Biochemist: The target is demethylmenaquinone methyltransferase from Clostridia: MEQKEFFNSMAYEWDTYCKHDTEKIKLILKLLGIKEGSKVLDVGTGTGVLVPYLFTYVGVNGKVTAIDAAEKMIEVAQSKYNFDNVSFICGDVLKEDLPKETFDYTICYSVFPHFQDKLEIIDTISKLLKSGGKLIICHSQSRDAINNMHKKASEVVAEDNLPDMETIKSYFQQVGIRTTHQIDNDEMFVIIGEK

The starting minibinder is: SQEEEMEEFFELVEKMFMRYVEKHGLDPEKYRELFRRKAKKYRKIARRIIREGEKEGGLTEEELNFLQNIIFFELVEEIAEEMKKQ

A model of the two together, with the target as the first chain:
């Protein structure tokens, strides 16, 4: 029996029952202000949670590049979304030879805690941005909710923490990214920078 | 209760799994037992997390949804690995 087929079937069906926080995602992406025709990099795309929203915002003349190192996640995302202007890459963004100064937006949604060298990842994805492009690190949950659940579920998942807002702002400053928006409350965690 | 919500979650995932089993002509008794055996660990973990959370006023809806997502993918991966040994 094909293990990839089983995993993909279950993951696909789970997405139909899963409670995605559509309203928070829309609010976050509205803050970013993605323009039609834009080129967007979705870092750590997972099963492609953002892809349908990004596809809608960039339109037919834009492009979405969605990257994740987890082969099984990319396979699920590809099985759900087959659009001419959406490309999936199975790989580590730190190792891929993506064109520098090309993207209008680079997005880390619900993935940033899992990067080992957080400054290195910010430096890498900022170099992929055009001048005036925007980088966002965002979550539909509070920092406390994320970090507390990772601690409580340490038997199941790695205890990867989301750093506090001041730490991430410091990383932006170190790589020459100007922080333009921040939200750090009981509902969500969002920081936007401009190159 | 949140324990009841988690039990409803496990029942939902079992139904999803058993639809896969039926669609692919697999032995329903064998694979229902496989699911329940693998799910036992995750039921125990979920119950512990919920009861610990009660000391702090319970899990938020966001925390509960997060827990369900974590358990779903870990359980499905573990079942996939077991099916590979078949």
């Amino acid at each position: 029996m094909e293990q990839k087929e089983f995993f993909n079937s279950m993951a696909y069906e789970w997405d139909t029952y899963c409670k995605h926080d559509t309203e928070k995602i829309k609010l976050i992406l509205k803050l970013l202000g993605i323009k039609e025709g834009s080129k967007v990099l979705d870092v750590g795309t997972g099963t492609g949670v953002l892809v349908p929203y990004l596809f809608t915002y960039v339109g037919v003349n834009g492009k979405v590049t969605a990257i994740d190192a987890a082969e099984k996640m990319i396979e699920v995302a590809q099985s759900k979304y087959n659009f001419d202007n959406v490309s999936f890459i199975c790989g580590d963004v730190l190792k891929e030879d993506l064109p520098k100064e090309t993207f209008d937006y680079t997005i880390c949604y619900s993935v940033f805690p899992h990067f080992q060298d957080k400054l290195e990842i910010i430096d890498t994805i900022s170099k992929l941005l055009k001048s005036g492009g925007k980088l966002i690190i965002c979550h539909s949950q509070s920092r406390d909710a994320i970090n507390n659940m990772h601690k409580k579920a340490s038997e199941v998942v790695a205890e990867d923490n989301l750093p506090d807002m001041e730490t991430i702002k410091s990383y932006f400053q170190q790589v020459g990214i100007r922080t333009t928006h921040q939200i750090d409350n009981d509902e969500m965690f969002v920081i936007i920078g401009e190159k | 209760s949140q324990e009841e919500e988690m039990e409803e979650f496990f029942e939902l995932v079992e139904k999803m799994f058993m639809r896969y089993v039926e669609k692919h002509g697999l032995d329903p008794e064998k694979y229902r037992e496989l699911f329940r055996r693998k799910a036992k660990k995750y039921r125990k973990i979920a119950r512990r997390i919920i009861r610990e959370g009660e000391k702090e006023g319970g899990l938020t809806e966001e925390e509960l949804n997060f827990l369900q997502n974590i358990i779903f993918f870990e359980l499905v991966e573990e079942i996939a690995e077991e099916m590979k040994k078949q």

Structural biologist: Every structure here is computed, and every effect on binding is a prediction, not a measurement.

Biochemist: Would you keep or drop a binder variant with N to W at position 65 and V to F at position 76?

Structural biologist: Drop it; predicted binding suffers. W65 leans more fully on target K19, but F76 loses valine's contact with target F7. The ring may fit poorly there.

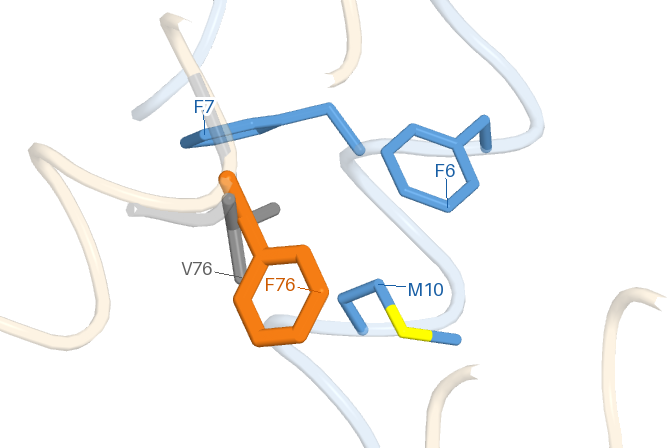
V to F at position 76 beside target F6, F7 and M10, with the old side chain gray, the new orange and the target blue. In every panel, a dashed line is a polar contact in that particular model; the discussion ignores those that don't recur across predictions.

Biochemist: Are L to Y at position 12 and A to V at position 80 favourable?

Structural biologist: No, they are predicted to be unfavourable. Y12 keeps target Y17 and V80 adds target Q3, but binder M16 loses target Y17, which may outweigh that gain.

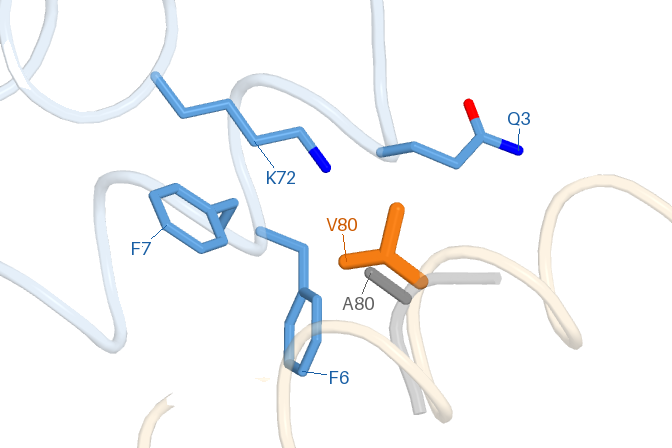
A to V at position 80, near target Q3 and F6.

Biochemist: Any benefit from R to N at position 19, Y to F at position 20 and F to V at position 72?

Structural biologist: None; they're a predicted liability. F20 reaches more of the target's N-terminus, but N19 forfeits the salt bridge to target E13, and the smaller V72 loses target M10 and A11.

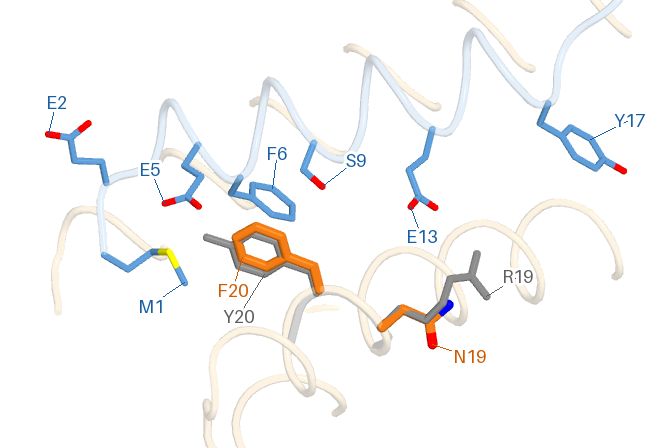
Y to F at position 20 and R to N at position 19, near target F6 and E13.

Biochemist: Do L to T at position 67, A to R at position 80 and M to E at position 83 destabilize association?

Structural biologist: Yes, severely in the prediction, leaving no reliable binding arrangement. The original residues touch target M149 and F6, hydrophobic partners that probably suit polar replacements badly.

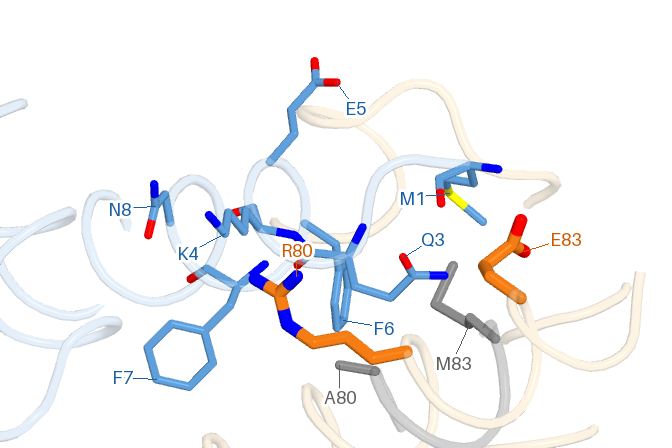
A to R at position 80 and M to E at position 83, overlaid on the incumbent's pose near target F6.

Biochemist: Keep or drop R to L at position 48 with E to R at position 56?

Structural biologist: Drop it; predicted binding suffers greatly, and placement becomes uncertain. The original residues form salt bridges with target E155 and K152. Leucine cannot, and R56 might repel that lysine.

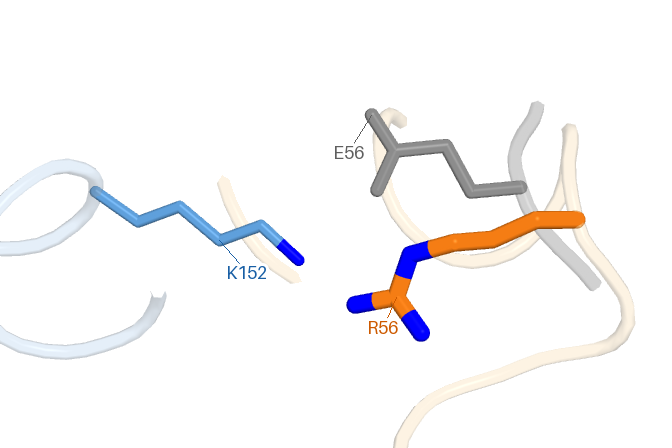
E to R at position 56, overlaid on the incumbent's pose near target K152.

Biochemist: Are E to I at position 62, F to L at position 72 and V to E at position 76 favourable?

Structural biologist: No, the prediction is strongly unfavourable, without a dependable pose. Possible costs include losing E62's salt bridge to target K24 and burying a charge where V76 meets target F6, F7 and M10.

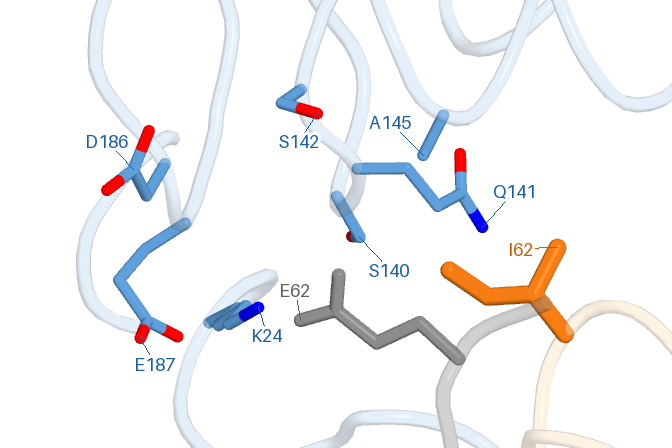
E to I at position 62, overlaid on the incumbent's pose near target K24 and Q141.

Biochemist: Any benefit from Q to M at position 68, N to D at position 69 and A to L at position 80?

Structural biologist: None; expect a liability. M68 still touches target W14, and L80 adds target Q3. D69 keeps the hydrogen bond to W14 but stops packing against it, a possible cost.

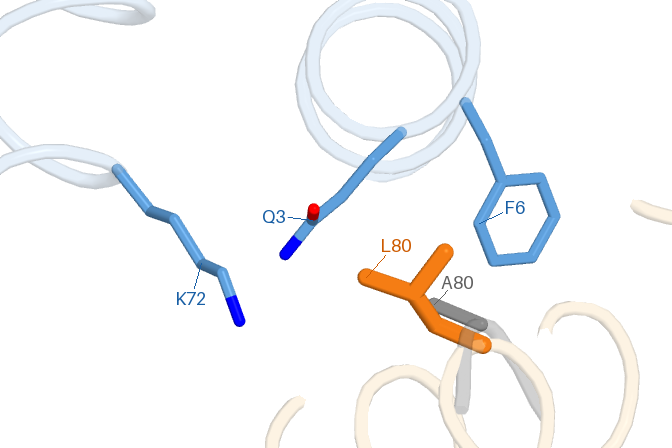
A to L at position 80, near target Q3 and F6.

Biochemist: Do E to H at position 74 and K to E at position 84 make association less stable?

Structural biologist: No, modelled stability is about the same, so the incumbent stays. H74 adds a hydrogen bond to target V156's backbone, while E84 largely withdraws from target Q3.

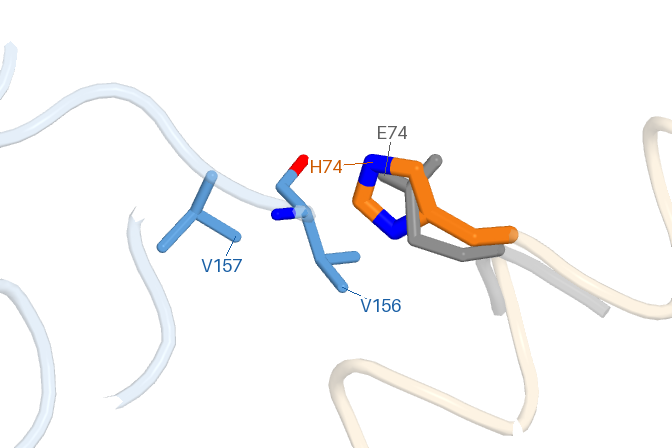
E to H at position 74, near target V156 and V157.

Biochemist: Would you keep I to V at position 49, N to Y at position 69 and E to V at position 74?

Structural biologist: No; computed binding suffers. V49 trades target A153 for M149, Y69 loses the hydrogen bond to target W14, and V74 only grazes target V156. Any could contribute.

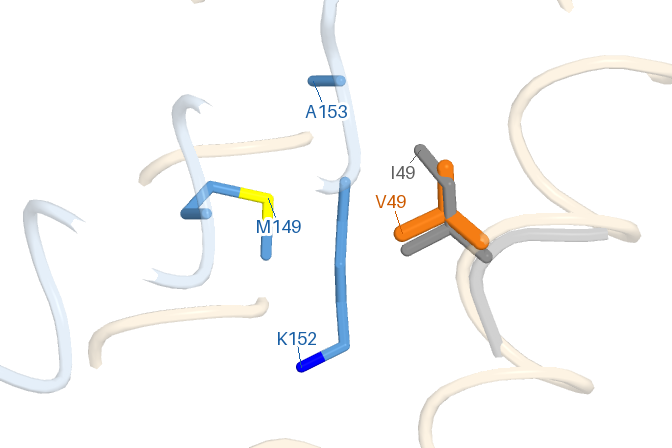
I to V at position 49, near target M149, K152 and A153.

Biochemist: Is F to M at position 73 favourable?

Structural biologist: No, it is predicted to be unfavourable. Phenylalanine touches target F7, W14 and M73; methionine retains only target M73. This aromatic pocket seems to prefer a broad ring.

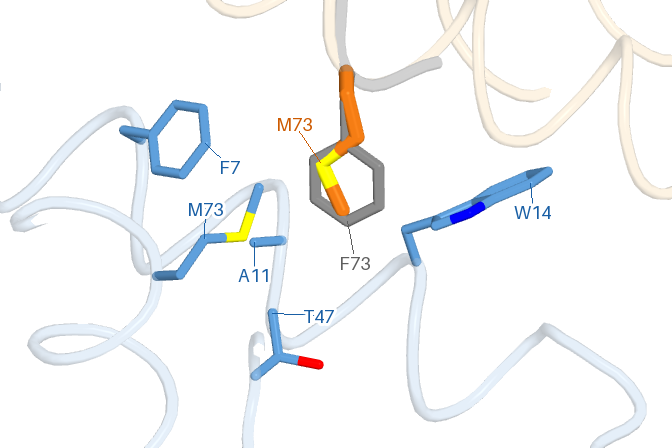
F to M at position 73, near target F7, W14 and M73.

Biochemist: Any benefit from M to D at position 16, R to T at position 48 and I to M at position 70?

Structural biologist: None; they're a large predicted liability, with no trustworthy pose. Aspartate probably suits M16's niche beside target M10 and W14 poorly, and threonine cannot replace R48's salt bridge to target E155.

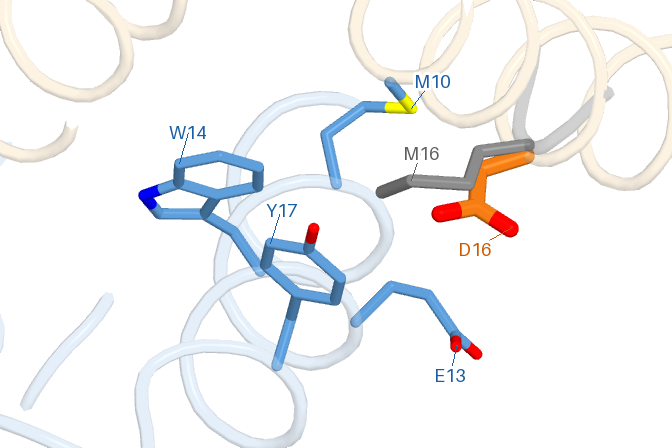
M to D at position 16, overlaid on the incumbent's pose near target M10 and W14.

Biochemist: Do Y to M at position 20, R to H at position 48 and F to L at position 73 destabilize association?

Structural biologist: Yes, modelled association is far less stable, its geometry unresolved. Removing rings from target F6, F7 and W14 may hurt, as may losing the arginine paired with target E155.

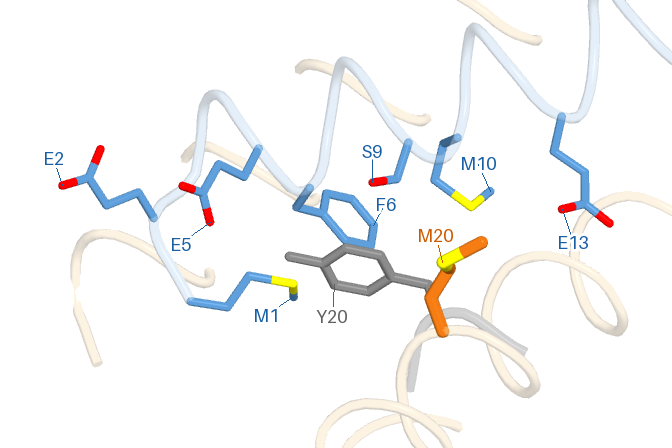
Y to M at position 20, overlaid on the incumbent's pose near target F6 and S9.

Biochemist: Keep or drop F to I at position 66?

Structural biologist: Keep it; predicted binding improves, making this the incumbent. I66 gives up target H150, retains M149 and adds Q141, A145 and I146. A compact, branched side chain apparently nests better against that helix.

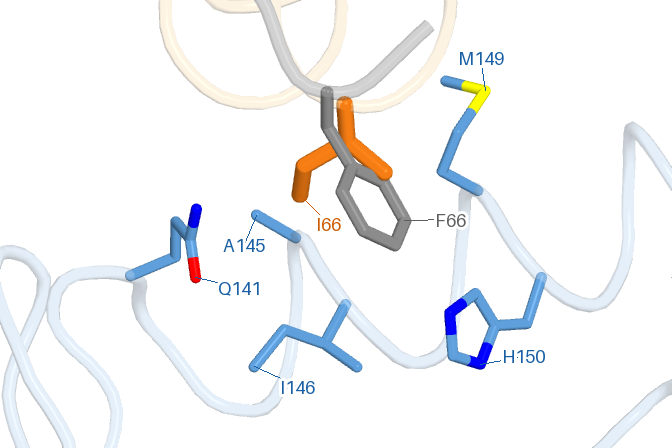
F to I at position 66, near target Q141, A145, I146 and M149.

Biochemist: Are F to Y at position 17, Y to F at position 20 and K to R at position 44 favourable?

Structural biologist: Yes, the prediction is favourable, and all three carry forward. Binder Y17 keeps target F6 and M10, F20 adds target E5, and R44 forms a salt bridge with target E155 where lysine has no steady partner. Their contributions cannot be separated.

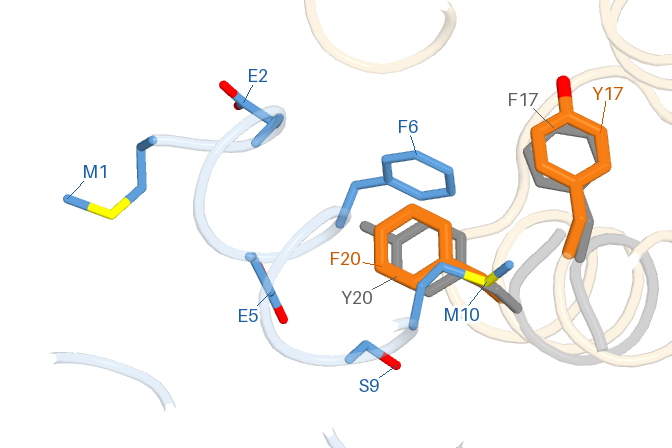
Y to F at position 20 and F to Y at position 17, near target E5, F6 and M10.

Biochemist: Any benefit from E to W at position 74?

Structural biologist: None; it's a large predicted liability. Glutamate only brushes target V156, whereas tryptophan lies against target A153 and S154. Its bulk may displace the binder's second helix, which loses contacts with target K152, E155 and V156.

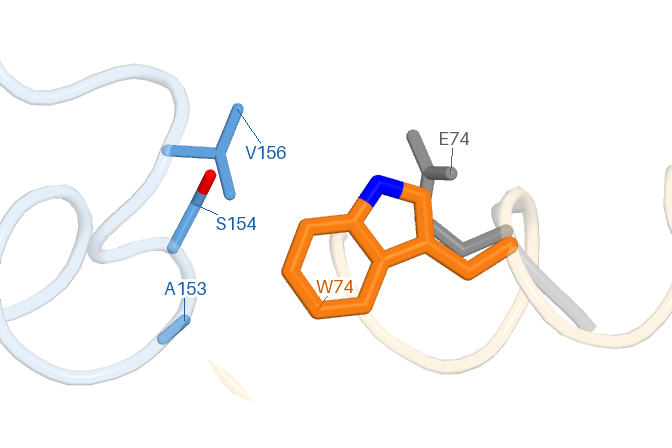
E to W at position 74, near target A153, S154 and V156.

Biochemist: Does N to E at position 69 make association less stable?

Structural biologist: No, predicted stability is about the same, and the incumbent stays. Packing against target W14 replaces the hydrogen bond to it, perhaps an even trade.

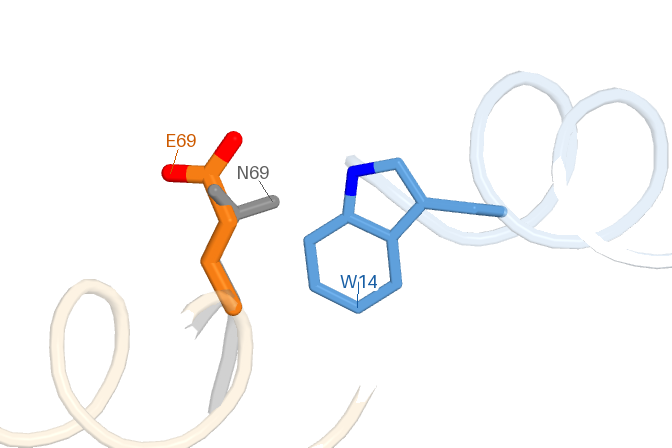
N to E at position 69, beside target W14.

Biochemist: Keep or drop F to V at position 9 with L to G at position 59?

Structural biologist: Either way; expected binding hardly shifts, so the incumbent stands. V9 still reaches target W14, and L59 only skims target M149, so glycine probably sacrifices little.

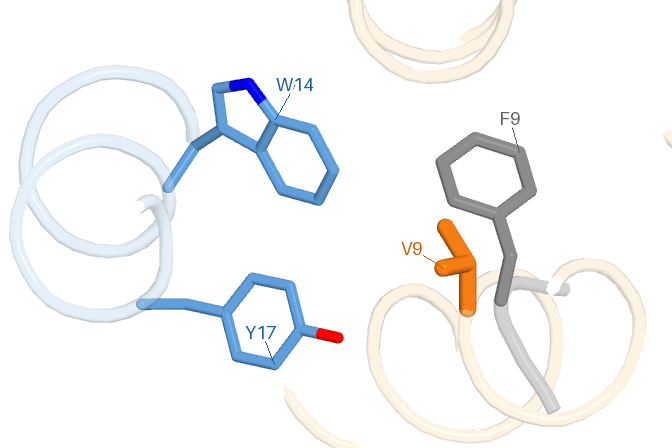
F to V at position 9, near target W14 and Y17.

Biochemist: Are F to W at position 73 and A to G at position 80 favourable?

Structural biologist: Yes, they are predicted to be favourable, and both join the incumbent. W73 keeps target F7, A11, W14 and M73 and adds T47, while G80 eases away from target F6. The larger ring plausibly fills the pocket better, though neither mutation is tested alone.

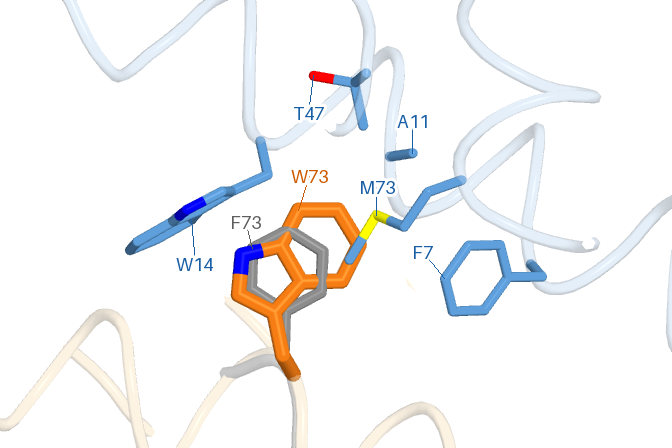
F to W at position 73, near target F7, W14, T47 and M73.

Biochemist: Which design comes out best?

Structural biologist: This incumbent, predicted to bind far better than the start, with a confidently modelled interface: SQEEEMEEFFELVEKMYMRFVEKHGLDPEKYRELFRRKAKKYRRIARRIIREGEKEGGLTEEELNILQNIIFWELVEEIGEEMKKQ

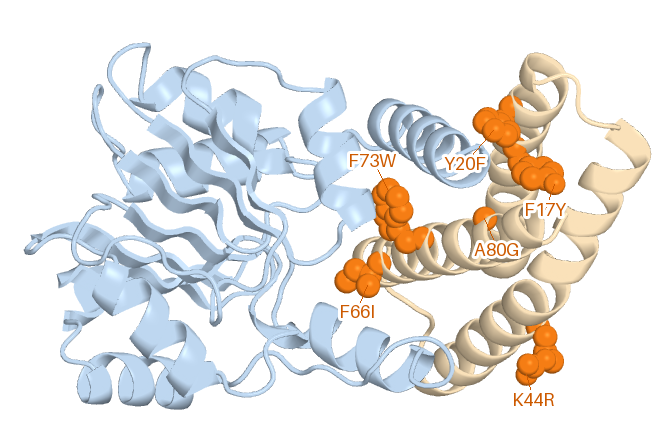
The final complex, target pale blue and binder pale orange, with side chains that differ from the start as orange spheres.

Biochemist: What does this target want from a binder?

Structural biologist: The predictions favour hydrophobic cover over target F6, F7, M10 and W14: methionine at binder position 16, aromatics at 17, 20 and 72, valine at 76, and a large ring at 73, best as tryptophan alongside glycine at 80. Around target M149 and A153, they favour aliphatic side chains at 49, 66, 67 and 70, notably isoleucine at 66. Binder R19, R44, R48 and E56 supply complementary charges for target E13, E155 and K152.

They disfavour methionine at 73 and tryptophan at 74. Less certainly, since these mutations come in combinations, they also discourage charges at 16, 76 or 83, extra bulk at 80, and removing those salt bridges.